# Minibinder variants against a macro domain-containing protein

The target is a macro domain-containing protein.

Target sequence: MAIVFEGKANVFTVDAQTVTCTVNLVGVMGAGVAKEYKRRYPEAFERYKVACDSGFQIGQLLLQRLNDGRLGLCFPTKKHWRNGSEIEWIEQGLQKLLLTYKDKGITSLAITPLGCSNGGLDYQSQVRPMMFKYLNQMDIPVYICL

Starting binder sequence: QLSFKLTLEELRRLNRLMRRLRREFERENPAEGAALAIGPDEDPDSPGAIARRMELATMFFRYLRRLRGAERALRALLNQ

Here is the predicted structure of the unmutated complex.
């Protein structure tokens, strides 16, 4: 059962071992958390772009070692940056995270409301219940950065 | 289930608290820390290194749960 900290915070400055970056599948990091991830970690952006060119899909996750010693978790929430998110895509990614976080060595997690900004989903009524359903099952500290 | 709604200032204090608690845990568990450590030349992403990292993280997580069984207790520590 997780310990969940939820509040207004910058996902990059919370002291978590893994920082989550919500992404599309076309290899563009142009806004929000993704733009800052690319600015901080340009080599990680290039690996994400290669993954998109190689069939990266909804329900898959890309975990990268970052040059500051943390892990970066690319979590697809959109197929294309101009389109919205679907709650089913959020669930598929969360299911994959829960299944694999131990094998991937994720020891703490900073994460933002999935699919809520440019993705158009509602955090309180749709995404928050879905995120807590899966994140609560992880035996790690989780930081939901609003 | 343990969940906490925190202000921005409380999250900043949480960073400091979590680092302190990790150091206290390590000081109280030196044999486990040494046995599970990642070697200086070891690939940190090898399956063996990942497994030891997760084992140590699980021990630390159990330590946190004992200290923070109630939301009120955690909030009190954050305000120190």
């Amino acid at each position: 059962m997780a310990i969940v900290f939820e509040g207004k915070a910058n996902v990059f400055t919370v002291d978590a071992q893994t920082v989550t970056c919500t992404v599309n599948l076309v290899g563009v990091m142009g806004a929000g958390v993704a733009k800052e991830y690319k600015r901080r970690y340009p080599e990680a952006f290039e690996r994400y772009k290669v993954a998109c060119d190689s069939g990266f899909q909804i329900g898959q996750l890309l975990l990268q070692r970052l040059n500051d010693g943390r892990l970066g978790l690319c979590f697809p929430t959109k197929k294309h940056w101009r389109n919205g998110s679907e709650i089913e895509w959020i669930e598929q990614g969360l299911q994959k995270l829960l299944l694999t976080y131990k094998d991937k060595g994720i020891t703490s997690l900073a994460i933002t409301p999935l699919g809520c900004s440019n993705g158009g989903l509602d955090y309180q009524s749709q995404v928050r219940p879905m995120m807590f359903k899966y994140l609560n099952q992880m035996d790690i500290p989780v930081y939901i950065c609003l | 289930q343990l969940s906490f709604k925190l202000t921005l200032e409380e999250l900043r204090r949480l960073n400091r608290l979590m680092r302190r608690l990790r150091r206290e845990f390590e000081r109280e568990n030196p044999a486990e820390g040494a046995a599970l450590a990642i070697g200086p030349d070891e690939d940190p992403d090898s399956p063996g290194a990942i497994a030891r990292r997760m084992e140590l993280a699980t021990m630390f997580f159990r330590y946190l749960r004992r200290l923070r069984g109630a939301e009120r207790a955690l909030r009190a520590l954050l305000n120190q």

All structures and binding outcomes described here come from computation, not from measurement.

(1) F61A+L74F is predicted to impair binding severely relative to the starting design, which remains the incumbent. In helix 3 of the binder, F61 lies against target M1, A2, I3, D139, I140 and P141, whereas alanine only grazes D139. Binder position 74, in helix 4, meets target F5 as either leucine or phenylalanine. The emptied space at position 61 is the likelier cause, although the two mutations are not separated here.

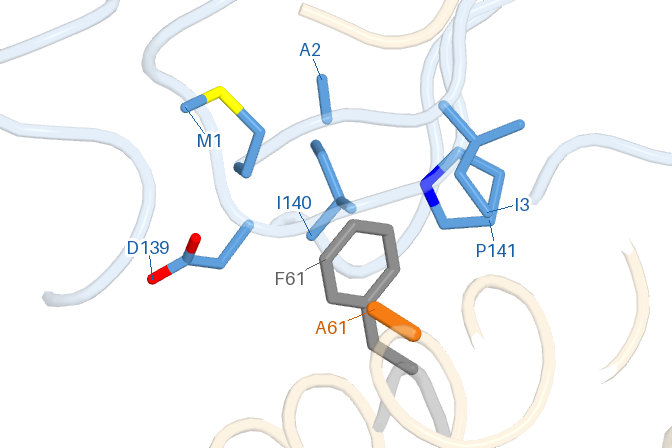
Binder mutation F61A beside target M1, A2, I3 and D139 to P141, with the old side chain in gray, the new one in orange and target residues in blue. The close-ups each come from a single predicted structure, whose polar contacts are dashed; the discussion ignores those that don't recur across predictions.

(2) M18W+F61M comes out behind in the prediction and is dropped. In binder helix 1, tryptophan gives up the contact of M18 with target P141 and instead rests on target F5 and Y143, hydrogen bonding to the tyrosine. Methionine at binder position 61 keeps the phenylalanine's partners except target M1. With contacts both gained and lost, the setback cannot be assigned to either mutation.

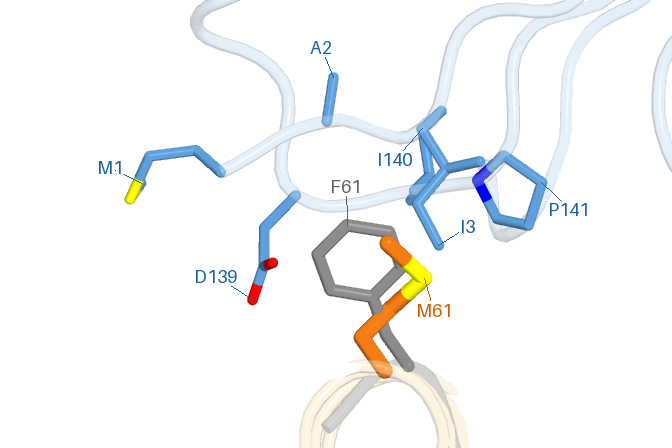
Binder mutation F61M with target M1, A2, I3 and D139 to P141.

(3) L2I+L6E is expected to be a far weaker binder, and the incumbent stays. Both leucines belong to the binder strand that pairs with a target strand. L2 contacts target I3 and forms a backbone hydrogen bond with V4, while L6 does the same with target F5 and E6. The variant cannot be placed reliably on the target. A plausible inference is that glutamate suits neither the aromatic ring of F5 nor the acidic E6, but L2I may contribute.

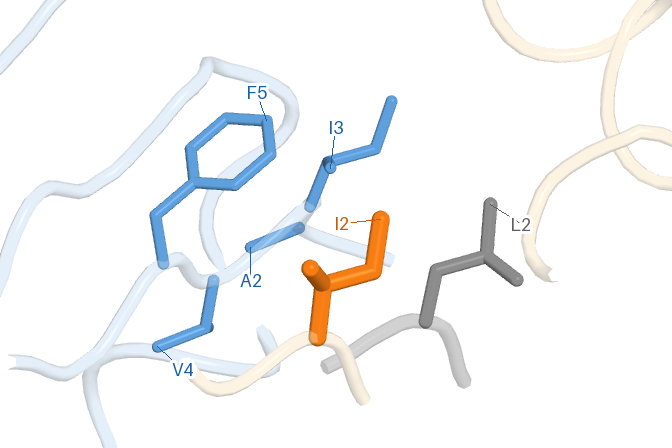
Binder mutation L2I near target A2 to F5, with the variant superimposed on the earlier design's pose.

(4) L6R+R53H also falls far behind in the prediction and is discarded. Arginine puts a charge where binder L6 covers target F5. Histidine replaces R53 of binder helix 3, which hydrogen bonds to the backbone of target K104 and G105 and leans on G105 and T107, despite the like charge of target R65 nearby. No dependable binding arrangement emerges, so the new contacts are unknown and either mutation could be responsible.

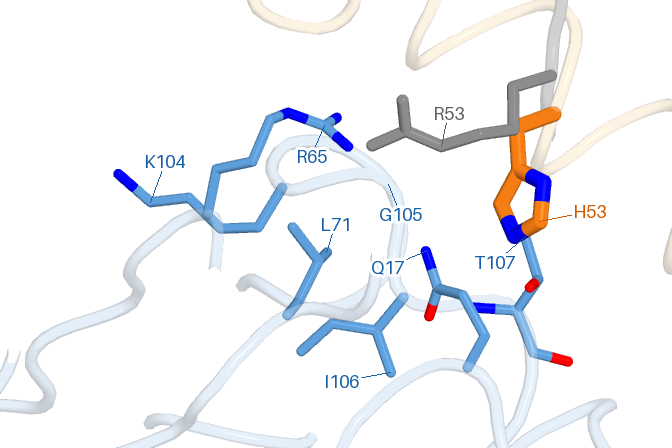
Binder mutation R53H near target R65 and K104 to T107, with the variant overlaid on the earlier design's pose.

(5) L11M is predicted to improve binding greatly and gives the new incumbent. In binder helix 1, leucine touches target G7 and A9, and methionine keeps both while also reaching target F5. Binder L8 gains a contact with target K8 as well. The longer, unbranched side chain probably fits against the aromatic ring in a way leucine cannot, extending the nonpolar cover that binder F4, L6 and L14 already provide.

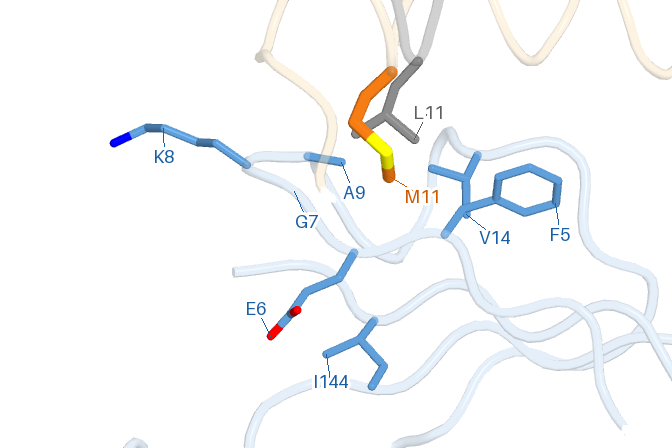
Binder mutation L11M among target F5 to A9, V14 and I144.

(6) F61W is expected to hurt, and it is not kept. Tryptophan still meets target M1, I3, D139 and I140 but loses A2 and P141. Elsewhere, binder R19 settles against target D15. The larger ring thus covers less of the patch than phenylalanine does, which suggests that it is too bulky or too rigid to seat fully.

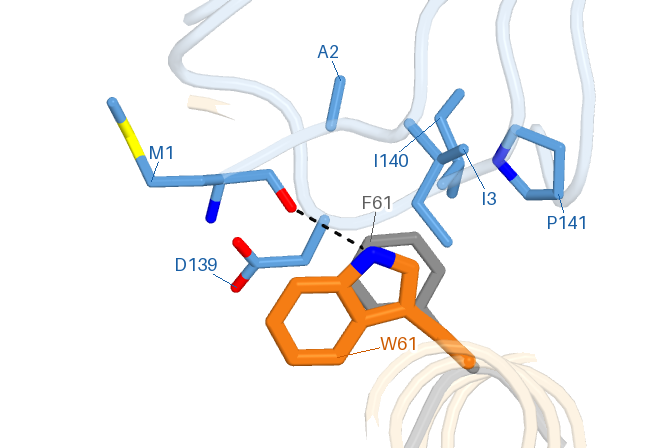
Binder mutation F61W next to target M1, A2, I3 and D139 to P141.

(7) Q1Y+L6E is predicted to impair binding heavily and leaves the incumbent in place. Before mutation, the binder's terminal Q1 touches target M1, and L6 lies on target F5. The variant has no trustworthy pose from which to read new contacts. It shares L6E with variant 3, and the repeated outcome with a different partner points toward the glutamate without isolating it.

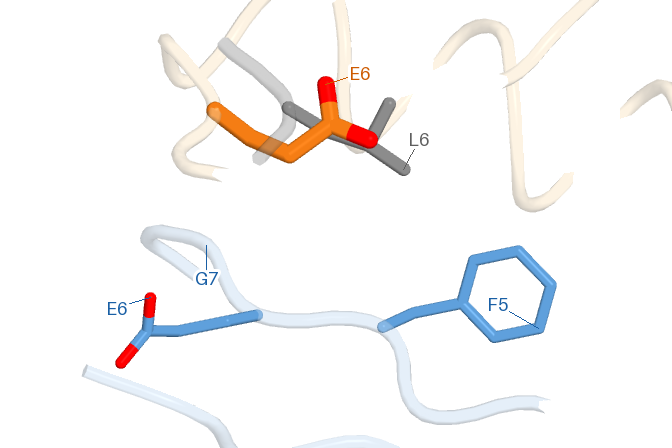
Binder mutation L6E alongside target F5, E6 and G7.

(8) L8G+F61M comes out ahead in the prediction, and both mutations join L11M in the incumbent. Glycine in binder helix 1 all but gives up the leucine's contact with target K8. Binder M61 loses target M1 and retains A2, I3 and D139 to P141. Elsewhere, binder Q1 gains a hydrogen bond to target N136, and binder I50 and M54 reach target G105 and Y101, respectively. Binder R53 loses its bond to the target K104 backbone, and binder R65 leaves target I3. A small resettling of helix 3 may be involved, but neither mutation can take the credit alone.

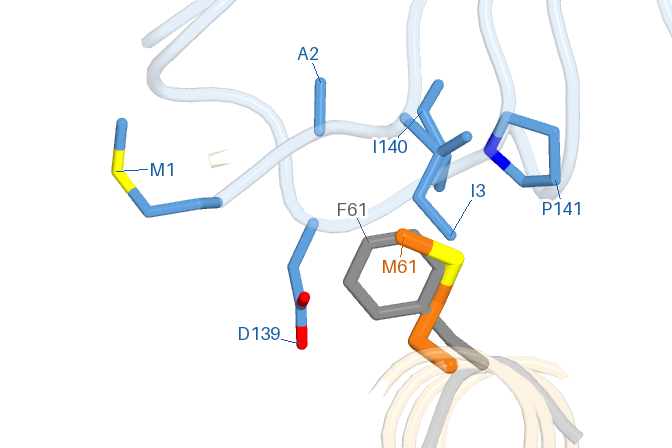
Binder mutation F61M shown against target M1, A2, I3 and D139 to P141.

(9) With L6K+M61Q, the design is expected to be a much weaker binder, so neither mutation is retained. Binder K6 makes backbone hydrogen bonds with target E6 and K8 but no longer covers F5. Binder Q61 bonds to the target M1 backbone and stays on D139 and I140, losing A2, I3 and P141. Binder F4, L14 and N15 lose their respective contacts with target I3, Y143 and T13, although binder R22 gains a salt bridge to target D15. The new polar interactions apparently cannot replace the lost nonpolar packing.

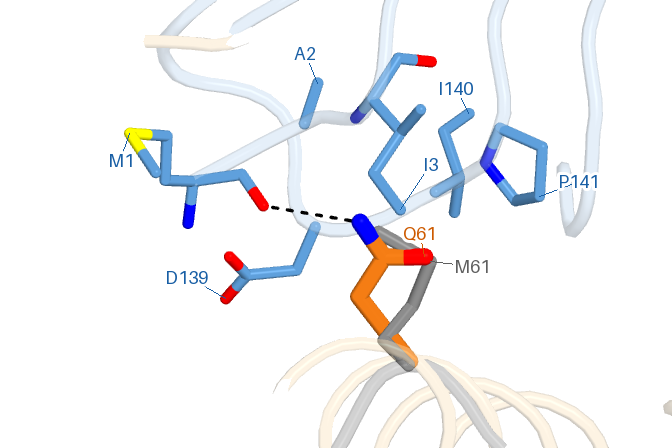
Binder mutation M61Q beside target M1, A2, I3 and D139 to P141.

(10) L74F leaves predicted binding essentially unchanged and is not adopted. In the incumbent, this helix 4 leucine has no persistent target contact, while phenylalanine reaches target F5. The added contact brings no evident benefit, perhaps because other binder residues already surround that ring. This result also supports F61A as the main liability in variant 1.

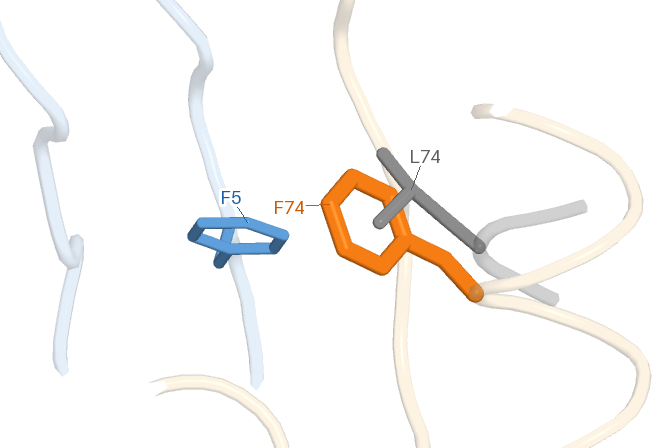
Binder mutation L74F and target F5.

(11) A57K is predicted to impair binding, and alanine stays. In binder helix 3, A57 rests on target T107. Lysine keeps that contact, extends to target D139 and I140, and forms both a salt bridge with D139 and a hydrogen bond to its backbone. Binder Q1 loses its bond to target N136. The mostly added contacts do not explain the outcome, though confining a long, charged side chain and stripping away its water may cost more than they return.

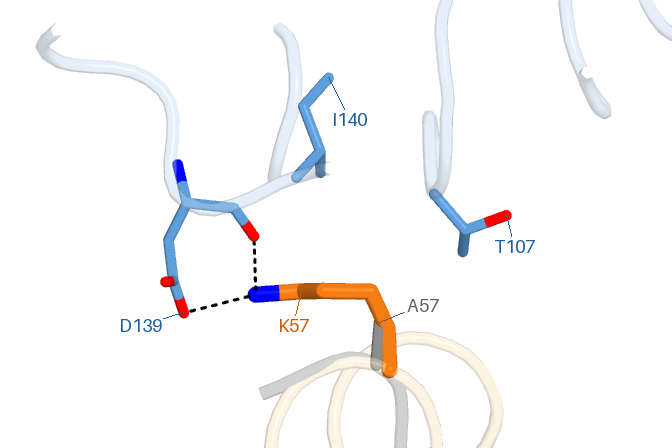
Binder mutation A57K with target T107, D139 and I140.

(12) M54S comes out behind in the prediction and is set aside. From binder helix 3, methionine spans target Y101, K102, G105 and I106, where a helix runs into a loop. Serine only brushes K102 and G105. A short, polar side chain presumably leaves bare a surface that suits a long, nonpolar one.

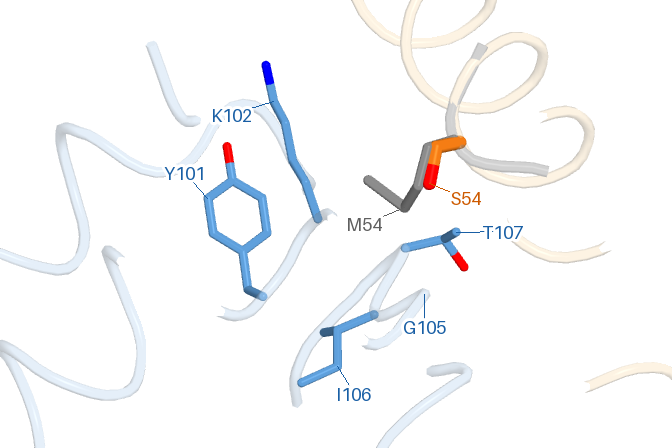
Binder mutation M54S facing target Y101, K102 and G105 to T107.

(13) G33V+R68F is expected to help, and both mutations pass into the incumbent. Binder position 33, in helix 2, makes no lasting target contact as glycine or valine. Neither does R68 in helix 3, but phenylalanine there lies against target I3 and F5. Extra hydrophobic cover of the target strand is the most direct explanation. Valine could also stabilize the binder's helix relative to glycine, and the two effects are not separated.

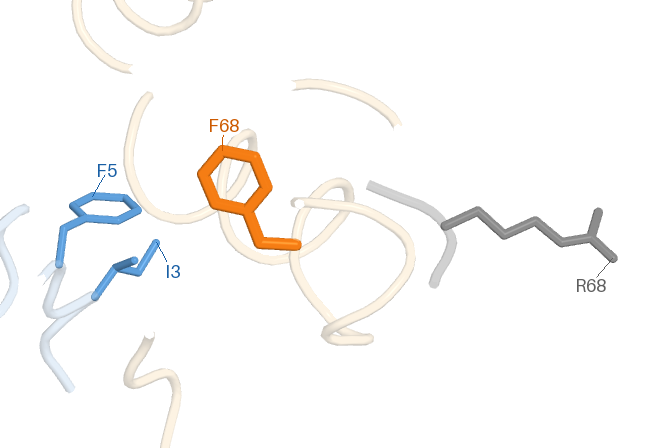
Binder mutation R68F by target I3 and F5, with the old binder superimposed on the new pose.

(14) N15Y+D45S comes out about level in the prediction, leaving the incumbent as it is. In binder helix 1, tyrosine keeps the asparagine's packing against target V14 and D15 but lacks its hydrogen bonds to the T13 and D15 backbone. In a binder loop, serine removes the salt bridge from D45 to target R65, and binder R53 also disengages from target G105. These polar contacts appear dispensable, unless gains and losses offset each other.

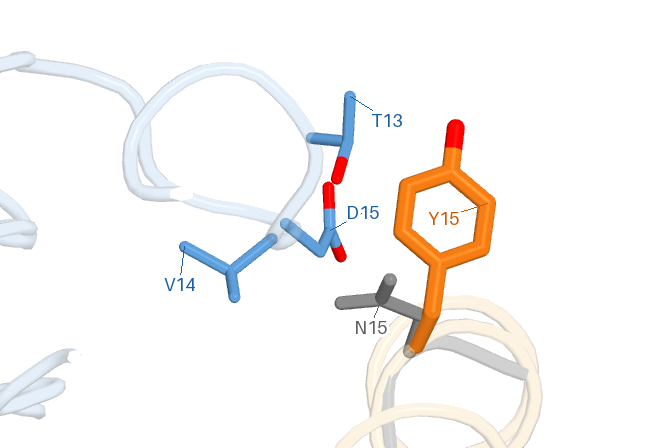
Binder mutation N15Y near target T13, V14 and D15.

(15) K5N+M61F is expected neither to help nor to hurt and is not carried forward. Asparagine removes a positive charge from the binder strand near target R128 and makes only glancing contact with it and E6. Phenylalanine at binder position 61 regains target M1. Binder R53 and R65 gain hydrogen bonds to the target backbone at K104 and A2, while binder R19, I50 and M54 lose packing against target D15, G105 and Y101, respectively. The even result suggests that either phenylalanine or methionine can serve at position 61.

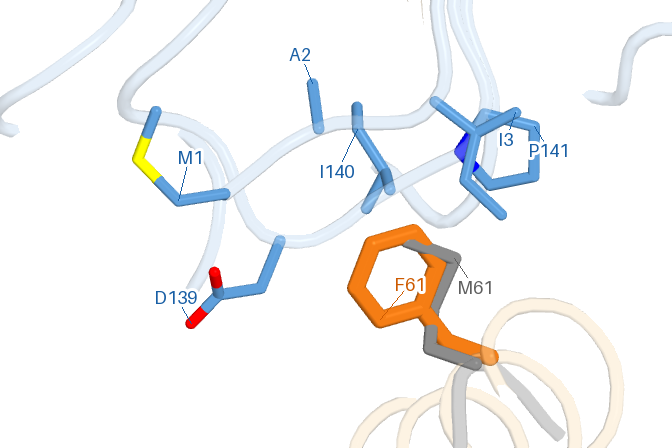
Binder mutation M61F next to target M1, A2, I3 and D139 to P141.

(16) For T58S+M61Q, predicted binding is about the same, and the incumbent is kept. Binder position 58, in helix 3, only skims target D139 with either side chain. Binder Q61 loses packing against target A2 and P141, keeps I3, D139 and I140, and hydrogen bonds to the backbone of M1 and I140. Glutamine is close to methionine in length, and its bonds may compensate. Its tolerance here points to L6K in variant 9, although that variant also lacks V33 and F68.

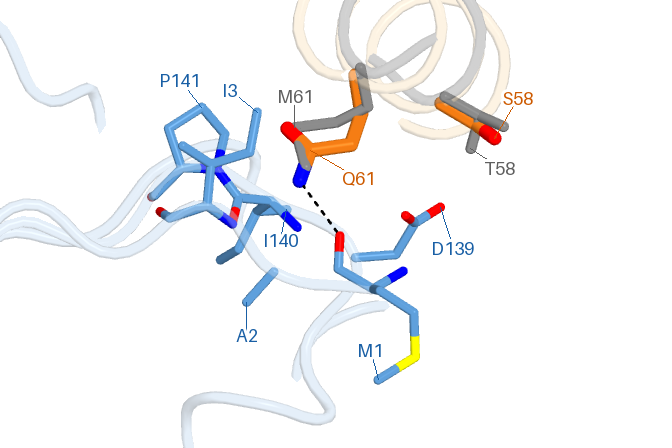
Binder mutations T58S+M61Q with target M1, A2, I3 and D139 to P141.

(17) Q1S+F4H is expected to bind about as well as the incumbent and does not replace it. Serine at the binder's terminus keeps target M1 and adds packing and a hydrogen bond with target N136. In the binder strand, histidine preserves the backbone bonds to target V4 and E6 and the contact with F5, but loses I3. A more polar ring seems acceptable while strand pairing persists, though the serine could mask a cost.

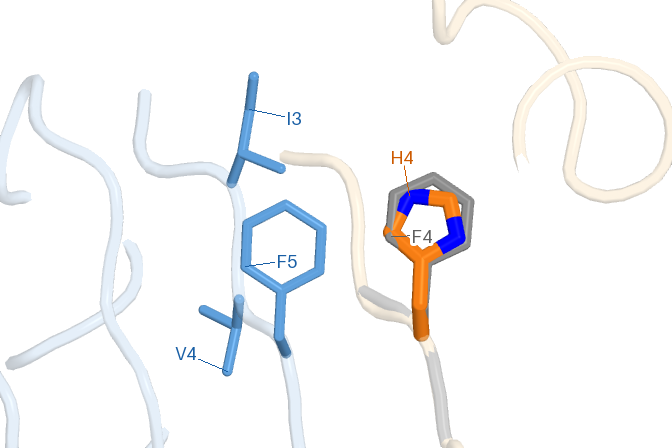
Binder mutation F4H alongside target I3, V4 and F5.

The best design overall is variant 13, which carries L8G+L11M+G33V+F61M+R68F. It is predicted to bind far better than the starting design, and its interface is modelled with confidence.

Final binder sequence: QLSFKLTGEEMRRLNRLMRRLRREFERENPAEVAALAIGPDEDPDSPGAIARRMELATMFMRYLRRLFGAERALRALLNQ

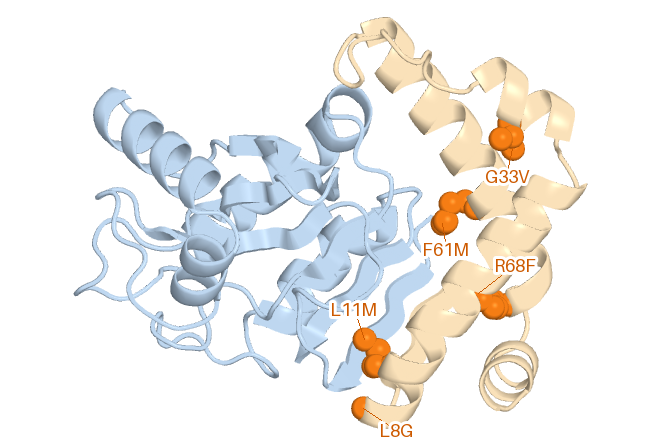
The whole final complex, with the target in pale blue, the binder in pale orange and side chains that differ from the start as orange spheres.

The predictions favor a binder that pairs its strand with the backbone of target V4 and E6 and surrounds target I3 and F5 with nonpolar side chains. Binder L2, F4, L6, M11, L14, M18, L64 and F68 supply most of that cover. Methionine at position 11 has the clearest support, as a single mutation with a large predicted gain. Leucine is favored at position 6, since every variant with a charge there falls far behind, although each carries a second mutation. Phenylalanine at 68 is favored in combination with V33.

Along binder helix 3, the predictions favor a long nonpolar residue at 54 for the target surface from Y101 to I106, and a small one at 57 against target T107. Position 61 calls for enough reach to bridge target I3 and the region around I140. Methionine and phenylalanine both serve, as does glutamine in one background.

The predicted liabilities to avoid are charge at binder position 6, serine at 54, lysine at 57, and tryptophan or probably alanine at 61. Binder positions 1, 4, 5, 15, 45, 58 and 74 appear more permissive in the combinations tested. On this target, well-fitted nonpolar packing is a better guide to predicted binding than added hydrogen bonds or salt bridges.